Fitting a helical minibinder to TraB

A helical surface that mixes greasy side chains with charged ones sets a binder two tasks: to shield the hydrocarbon from water, and to leave each charge either solvated or paired. The target here, the conjugal transfer protein TraB from Desulfovibrionales, presents such a surface to a 79-residue minibinder.

Target sequence, possibly one domain of the protein: MDKLEKEVIQVTKELVVKFIEAGRVSPANFNEVFRQTYSVVSDTILHSTKDNSLKNDAKVKADSSNETHTK

Starting binder: SSKEEIIRRIERILDEAIRELREAERRGGSGGLSEREVRMLLNLAELLRDLIAQQGESLSERMLRIILRMAETIEREIQ

Predicted structure:
Amino acid sequence: MDKLEKEVIQVTKELVVKFIEAGRVSPANFNEVFRQTYSVVSDTILHSTKDNSLKNDAKVKADSSNETHTK
Amino acid sequence: SSKEEIIRRIERILDEAIRELREAERRGGSGGLSEREVRMLLNLAELLRDLIAQQGESLSERMLRIILRMAETIEREIQ
């Protein structure tokens, strides 16, 4: 399993446990709270490691370059 | 201290995000966010804000820095 994925899951679990302790999570909303927390944690952690991906994903520039600009 | 600074930053960002999300909720959405997305982000922002108010000083600096970055992510989503 990917180290980043393990970290995302671990952080999400820690947060949701604290939300449960605070009495804000019930069986009715657990899936929604977990998925929302997971999504933001994942974006947060991936954003810090995806900085290179975003720079390398300068696809806007690559798309423009791949077009025959001299034609 | 370092923790106090991080907690203050989290509080400021989340308080502003919650104000913006509550207004967006009243309008039935905001920019690129549907009403449902606004409610989900508002609920998460409020959960984090309550956690900080209740236990902020007892959380590790690592967890506080993660929460700070999450608060920044939420604020970006509103924009």

Every structure and every change in binding described here is computed, not measured. Each design makes one or two swaps in the working design, meaning the best binder so far, and is compared with it.

Design 1. L51E puts an acid in place of a leucine in binder helix 2 that rests against target K18. The variant is predicted to be a far weaker binder than the starting design. It finds no reliable placement on the target. Although lysine is positive, its stem is hydrocarbon, and that is probably what leucine exploits.

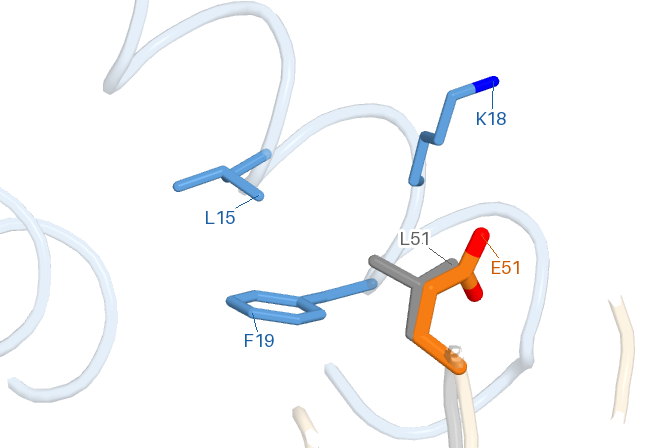
L51E laid onto the earlier pose, with the old side chain gray, the new one orange and target L15, K18 and F19 blue. Each close-up shows one of several predicted models, with close polar atoms joined by dashes; some don't hold up in repeat predictions, and the text doesn't count them.

Design 2. L47E/M70L changes a helix 2 leucine touching target F19, R24 and V33, and a helix 3 methionine touching target L15, V40, V41 and T44. Predicted binding is sharply down against the working design. The docking becomes uncertain. Burying a charge at 47 is a plausible cause, but the two swaps cannot be separated.

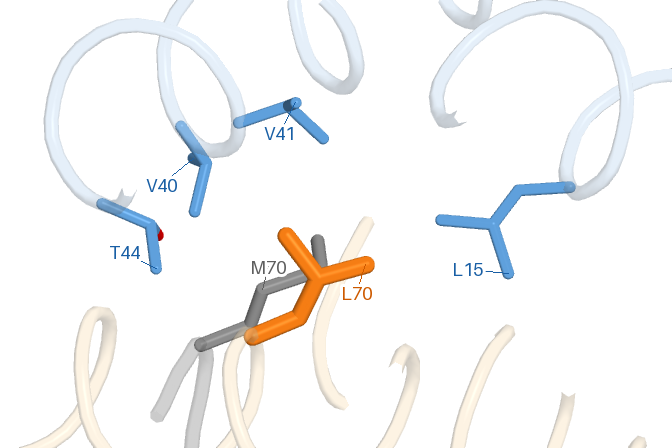
M70L beside target L15, V40, V41 and T44.

Design 3. L44Y/D50N alters two helix 2 residues: L44 lies against target F19, Q36 and V40, and D50 forms a salt bridge with target R24. In this variant, modelled recognition of the target is much poorer than in the working design. Y44 adds target T37 to its contacts, N50 touches R24 without pairing charges, and binder T73 leaves target V40. Extra bulk, the lost bridge or both may be responsible.

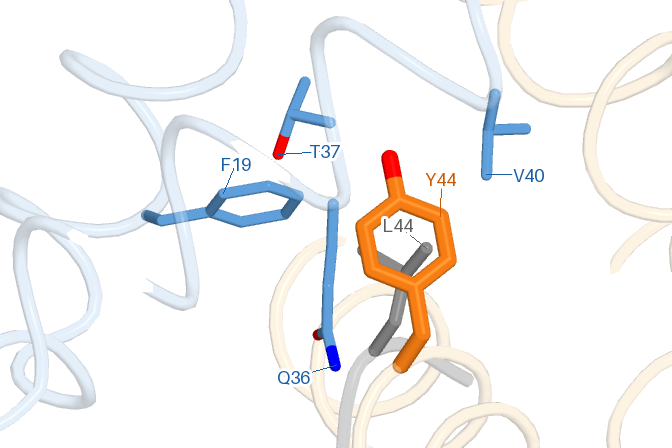
L44Y among target F19, Q36, T37 and V40.

Design 4. N43I replaces a helix 2 asparagine that only grazes target V33. The variant is expected to bind about as well as the working design, and the swap is not kept. Isoleucine also just brushes V33, so it probably buries too little surface to matter.

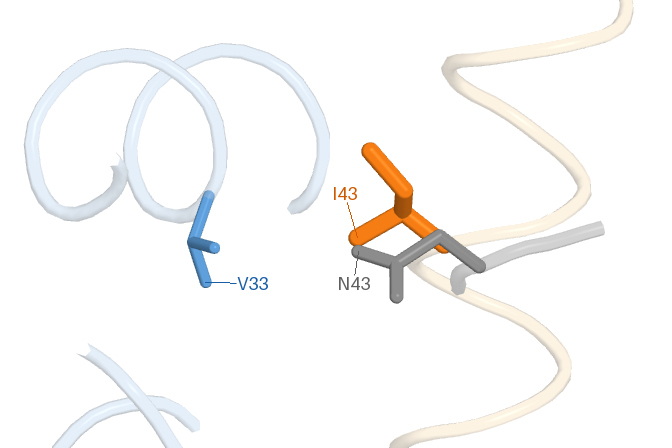
N43I near target V33.

Design 5. L47F puts an aromatic ring where leucine meets target F19, R24 and V33. Computed binding falls far below that of the working design. No dependable pose emerges, which suggests that this version of the binder accommodates the ring poorly.

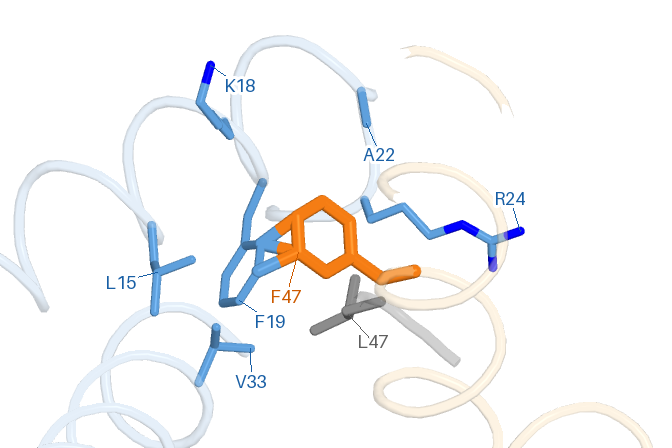
L47F with target residues including F19, R24 and V33.

Design 6. L44A trims the leucine that contacts target F19, Q36 and V40 to a methyl group. Predicted recognition is much poorer than in the working design. The binder has no settled position, perhaps because alanine leaves a hollow between the target's nonpolar side chains.

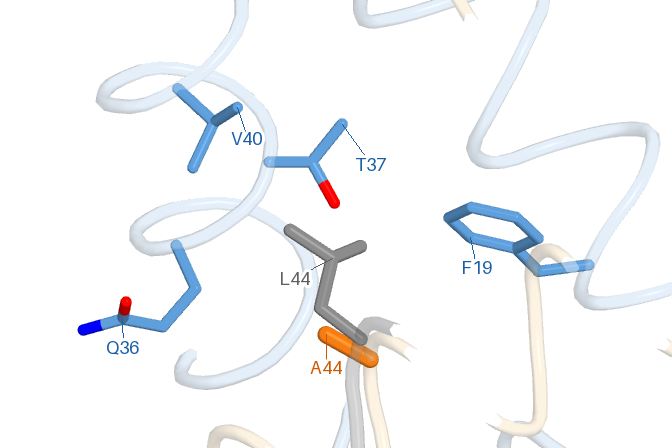
L44A facing target F19, Q36, T37 and V40.

Design 7. M70Q exchanges the methionine spanning target L15, V40, V41 and T44 for a polar residue of similar length. As a variant of the working design, it is modelled as a far weaker binder. Its placement is unreliable. An amide reaching this far into a greasy patch may lack hydrogen-bond partners.

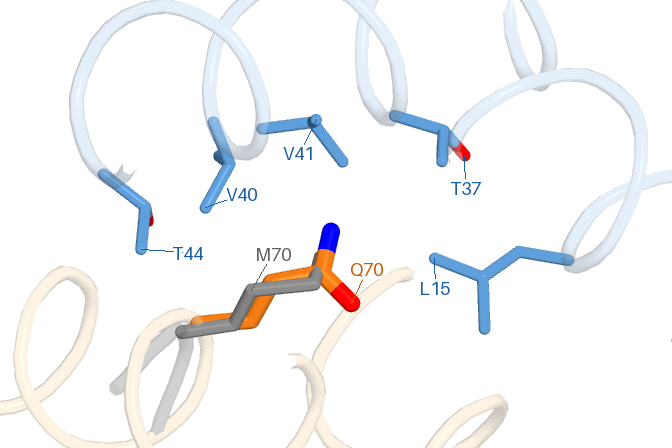
M70Q laid onto the earlier pose, near target L15, V40, V41 and T44.

Design 8. R62S/M63R changes neighbours in helix 3: R62 pairs with target E7, and M63 leans on target E14 and L15. With these swaps, predicted binding is steeply down versus the working design. No trustworthy complex results. Losing the salt bridge could be costly, as could placing a charge against L15.

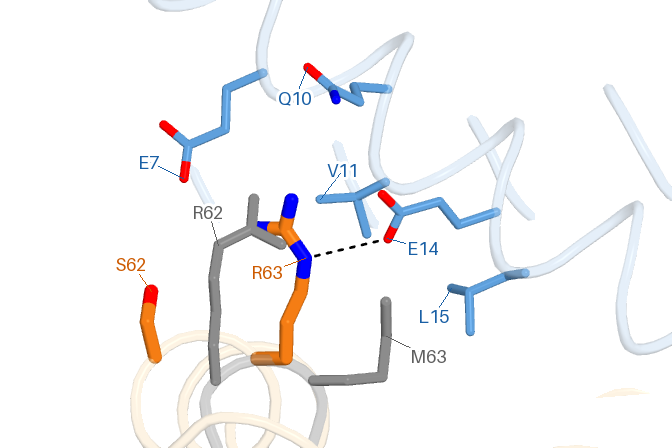
R62S/M63R with target E7, V11, E14 and L15.

Design 9. T73F replaces a helix 3 threonine that touches target V40 and hydrogen-bonds to target T44. Computed recognition is poorer than in the working design. Phenylalanine keeps the V40 contact but has no hydroxyl, so the missing hydrogen bond is the likely cost.

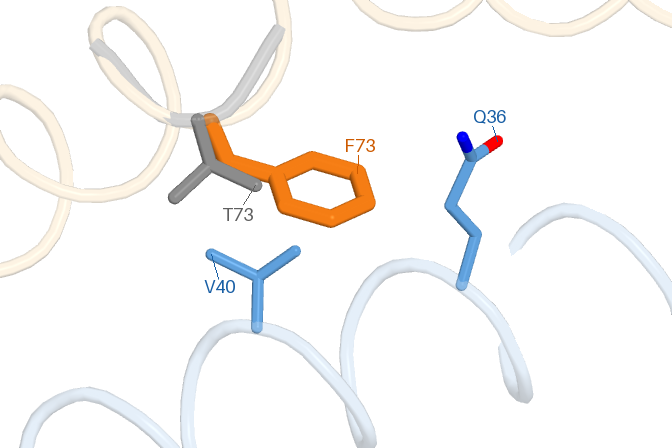
T73F near target Q36 and V40, with the old binder laid onto the new pose.

Design 10. L47Y sets tyrosine in the leucine's place against target F19, R24 and V33. The variant is predicted to be a weaker binder than the working design. Tyrosine keeps those partners and binder D50 presses against R24, but binder R62, R69 and T73 lose their respective contacts with target E7, T44 and V40. The ring may shift the binder enough to loosen helix 3.

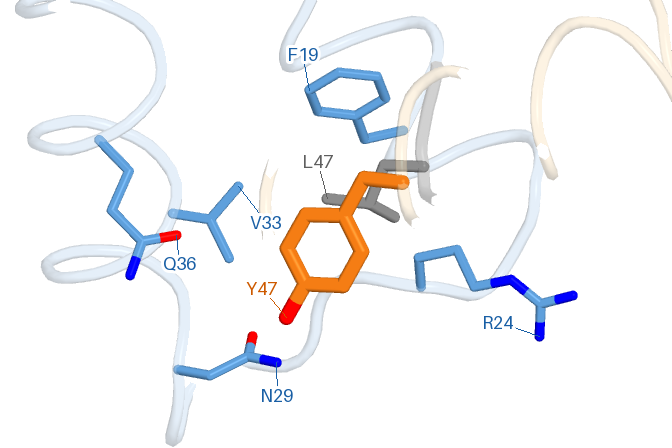
L47Y beside target F19, R24 and V33.

Design 11. M70W brings the largest side chain to methionine's seat among target L15, V40, V41 and T44. Modelled binding is far down relative to the working design. The pose is left in doubt, and the rigid indole is probably too big for the space.

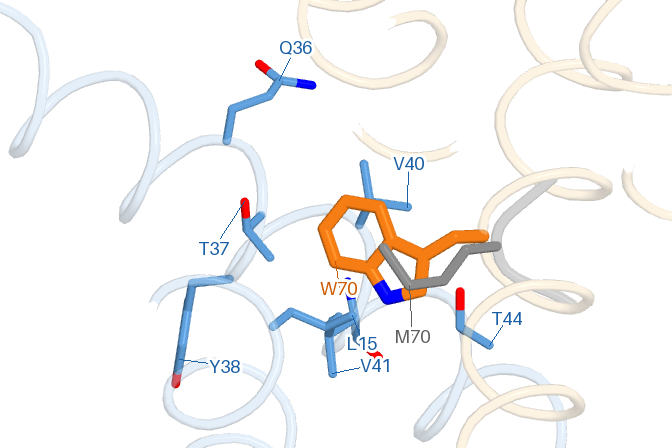
M70W laid onto the earlier pose, among target L15, V40, V41 and T44.

Design 12. L51Q gives a neutral amide to the position where leucine lies along target K18. Predicted recognition is much poorer than in the working design. The binder cannot be placed with confidence. Since glutamine fares like glutamate, lost hydrophobic contact seems a better explanation than charge.

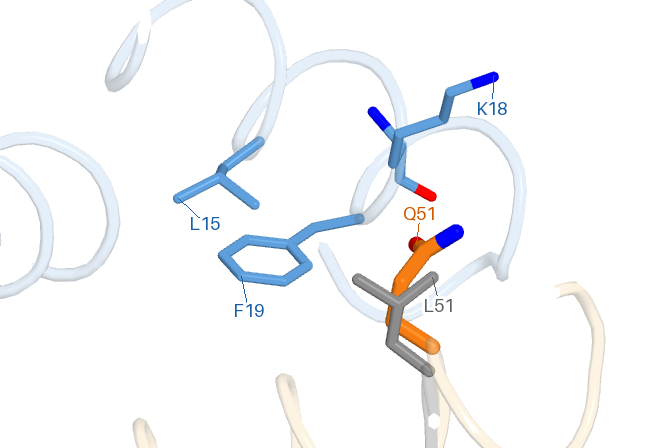
L51Q near target L15, K18 and F19.

Design 13. E77R reverses the charge of a helix 3 glutamate lying close to another acid, target D43. The variant is predicted to be a stronger binder and becomes the working design. Arginine makes no consistent target contact in this model, so the gain probably comes from relieving repulsion.

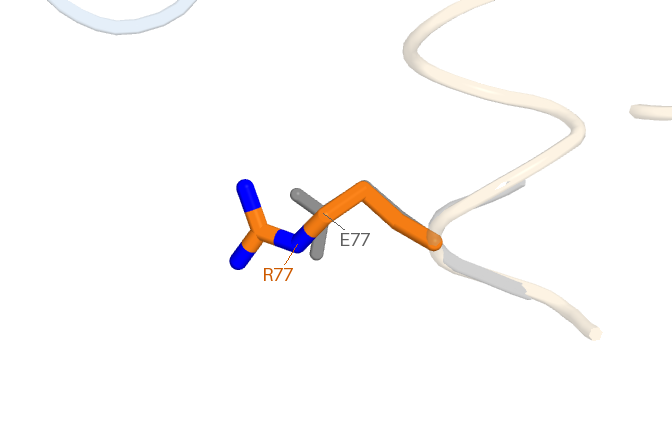
E77R, with the old binder laid onto the new pose and no target residue close enough to draw.

Design 14. M40E/L47F changes a helix 2 methionine touching target Q36, along with the leucine against target F19, R24 and V33. Computed binding is about flat versus the working design, and neither swap is kept. E40 still touches Q36 but lies near the like charge of target E32, while F47 retains leucine's partners. The contrast with design 5 suggests that the ring's effect depends on the surrounding sequence, though the contacts do not show how.

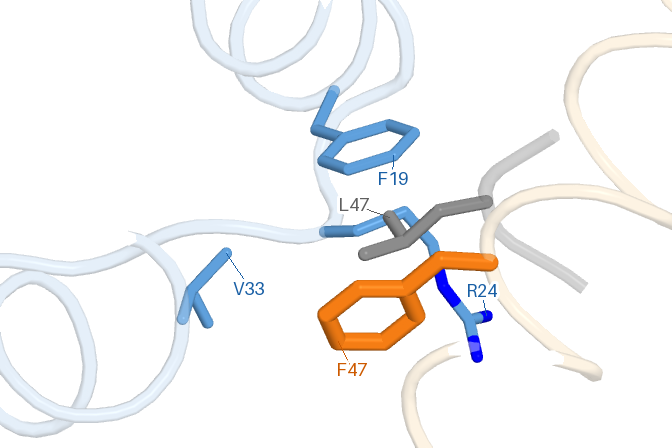
L47F against target F19, R24 and V33.

Design 15. L44W enlarges the leucine that now sits against target F19, T37 and V40. Modelled recognition is far poorer than in the working design. Tryptophan meets target Q36 and T37 but gives up F19 and V40. Binder M63 gains target V11, while binder T73 loses its hydrogen bond to target T44. Together with alanine and tyrosine, this points to a leucine-sized space.

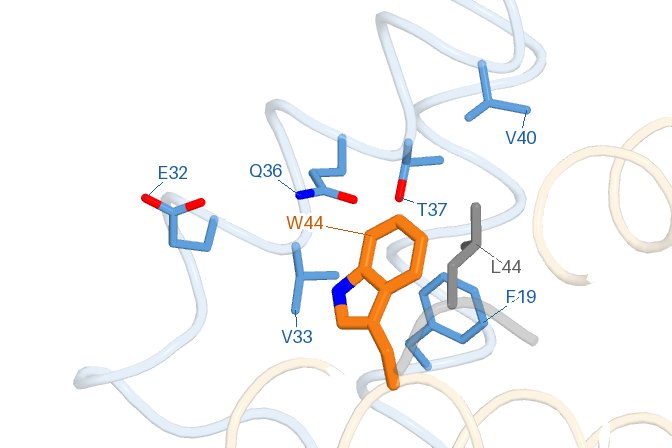
L44W with target F19, Q36, T37 and V40.

Design 16. L47F/D50R alters the leucine touching target F19, R24 and V33, and the aspartate paired with R24. The variant is expected to be a weaker binder than the working design. F47 trades V33 for target A22, and R50 brings positive charge beside R24. Binder Q55 gains a hydrogen bond to target K18, but binder L59 leaves K18 and binder I67 leaves target L15. Repulsion is a likely contributor, although the ring may share the blame.

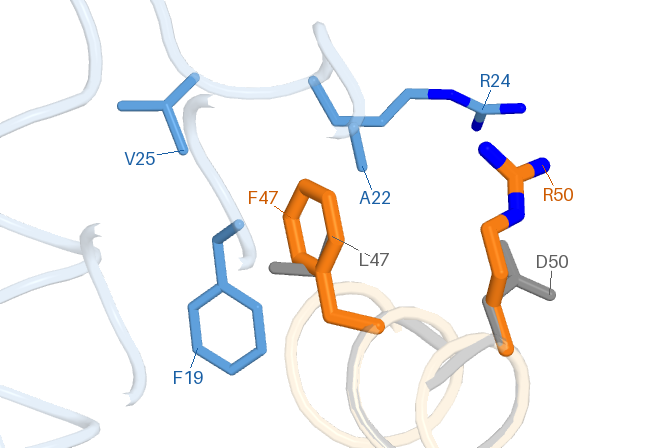
L47F/D50R near target F19, A22 and R24, with the old binder laid onto the new pose.

Design 17. M70D substitutes a short acid for the methionine contacting target L15, V40, V41 and T44. Predicted binding is up, and the swap joins E77R in the working design. Aspartate touches V40 and hydrogen-bonds to T44. It may stop short of the greasiest region and find a polar partner that glutamine misses, although glutamine was tried without R77.

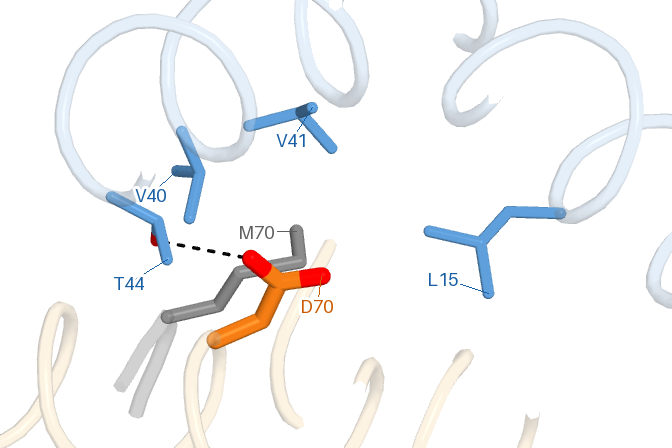
M70D beside target L15, V40, V41 and T44.

Design 18. D70N/I74T neutralizes the aspartate that meets target V40 and T44, and puts a smaller, polar residue in place of a helix 3 isoleucine also touching V40. Computed recognition is much poorer than in the working design. No clear binding mode remains. A weaker hydrogen bond or thinner cover over V40 could each explain it.

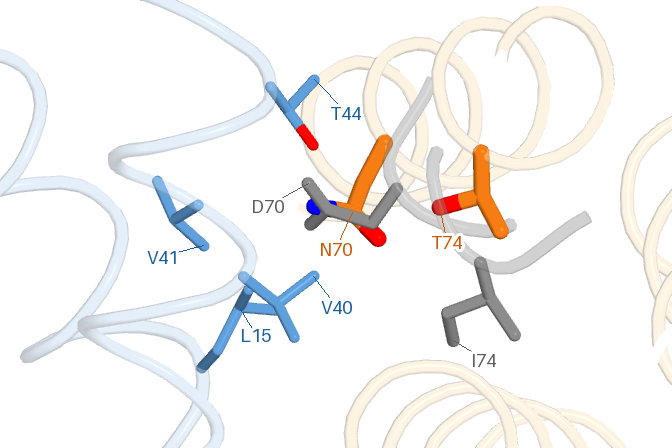
D70N/I74T with target L15, V40, V41 and T44.

Design 19. L41Y/D70I changes a helix 2 leucine that scarcely reaches target V40, and the aspartate that touches V40 and hydrogen-bonds to target T44. The variant is predicted to be a stronger binder than the working design, and both swaps are kept. Y41 settles against V40, and I70 against target V41 and T44. Binder R69 gains a hydrogen bond to the T44 backbone, while binder N43 and T73 lose their packing against target Q36 and V40, respectively. Added nonpolar burial may explain the gain, but neither swap can be credited alone.

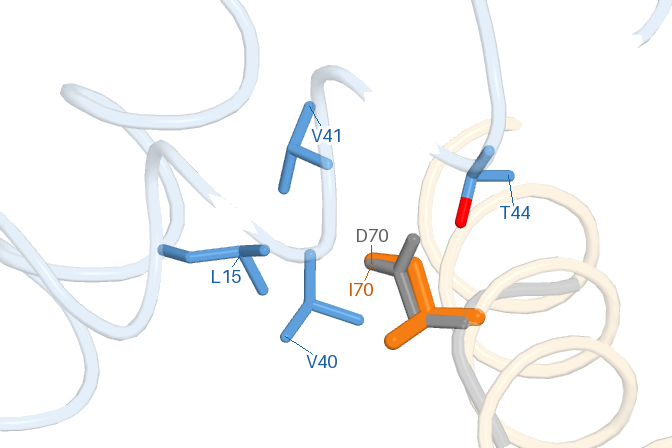
D70I among target L15, V40, V41 and T44.

The best design overall carries L41Y/M70I/E77R. Its interface is modelled with confidence, and it is predicted to bind far better than the start.

Final binder: SSKEEIIRRIERILDEAIRELREAERRGGSGGLSEREVRMYLNLAELLRDLIAQQGESLSERMLRIILRIAETIERRIQ

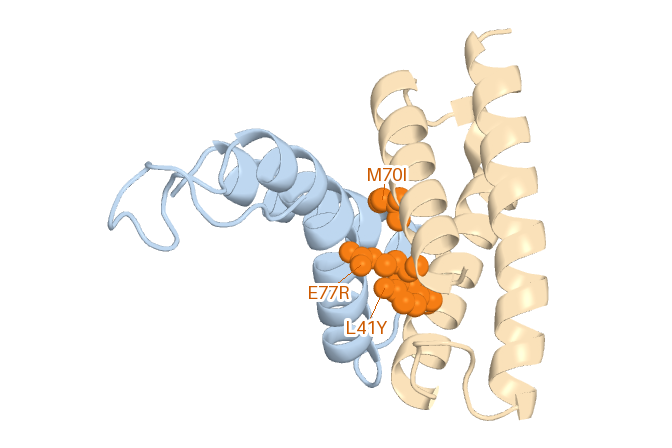
The whole final complex, with the target pale blue, the binder pale orange and the side chains that differ from the start as orange spheres.

For this target, the predictions favor a nonpolar core of closely matched size. On binder helix 2, that means leucines at 44, 47, 48 and 51 around target F19, with L51 also covering target K18. On helix 3, M63, I66 and I67 cover target V11 and L15, though none is tested alone. Binder position 70 does well with a compact side chain, either aspartate bonded to target T44 or isoleucine accompanied by binder Y41.

Around that core, the predictions favor complementary polar groups: an acid at binder 50 for target R24, a hydroxyl at 73 for target T44, and arginine at 77. In the final model, binder R77 forms a salt bridge with target D43, as binder R62 does with target E14. The changes to avoid on the binder are polar residues at 51, much smaller or larger ones at 44, glutamine or tryptophan at 70, and like charges facing target R24 or D43. Aromatic rings at 47 are at best tolerated.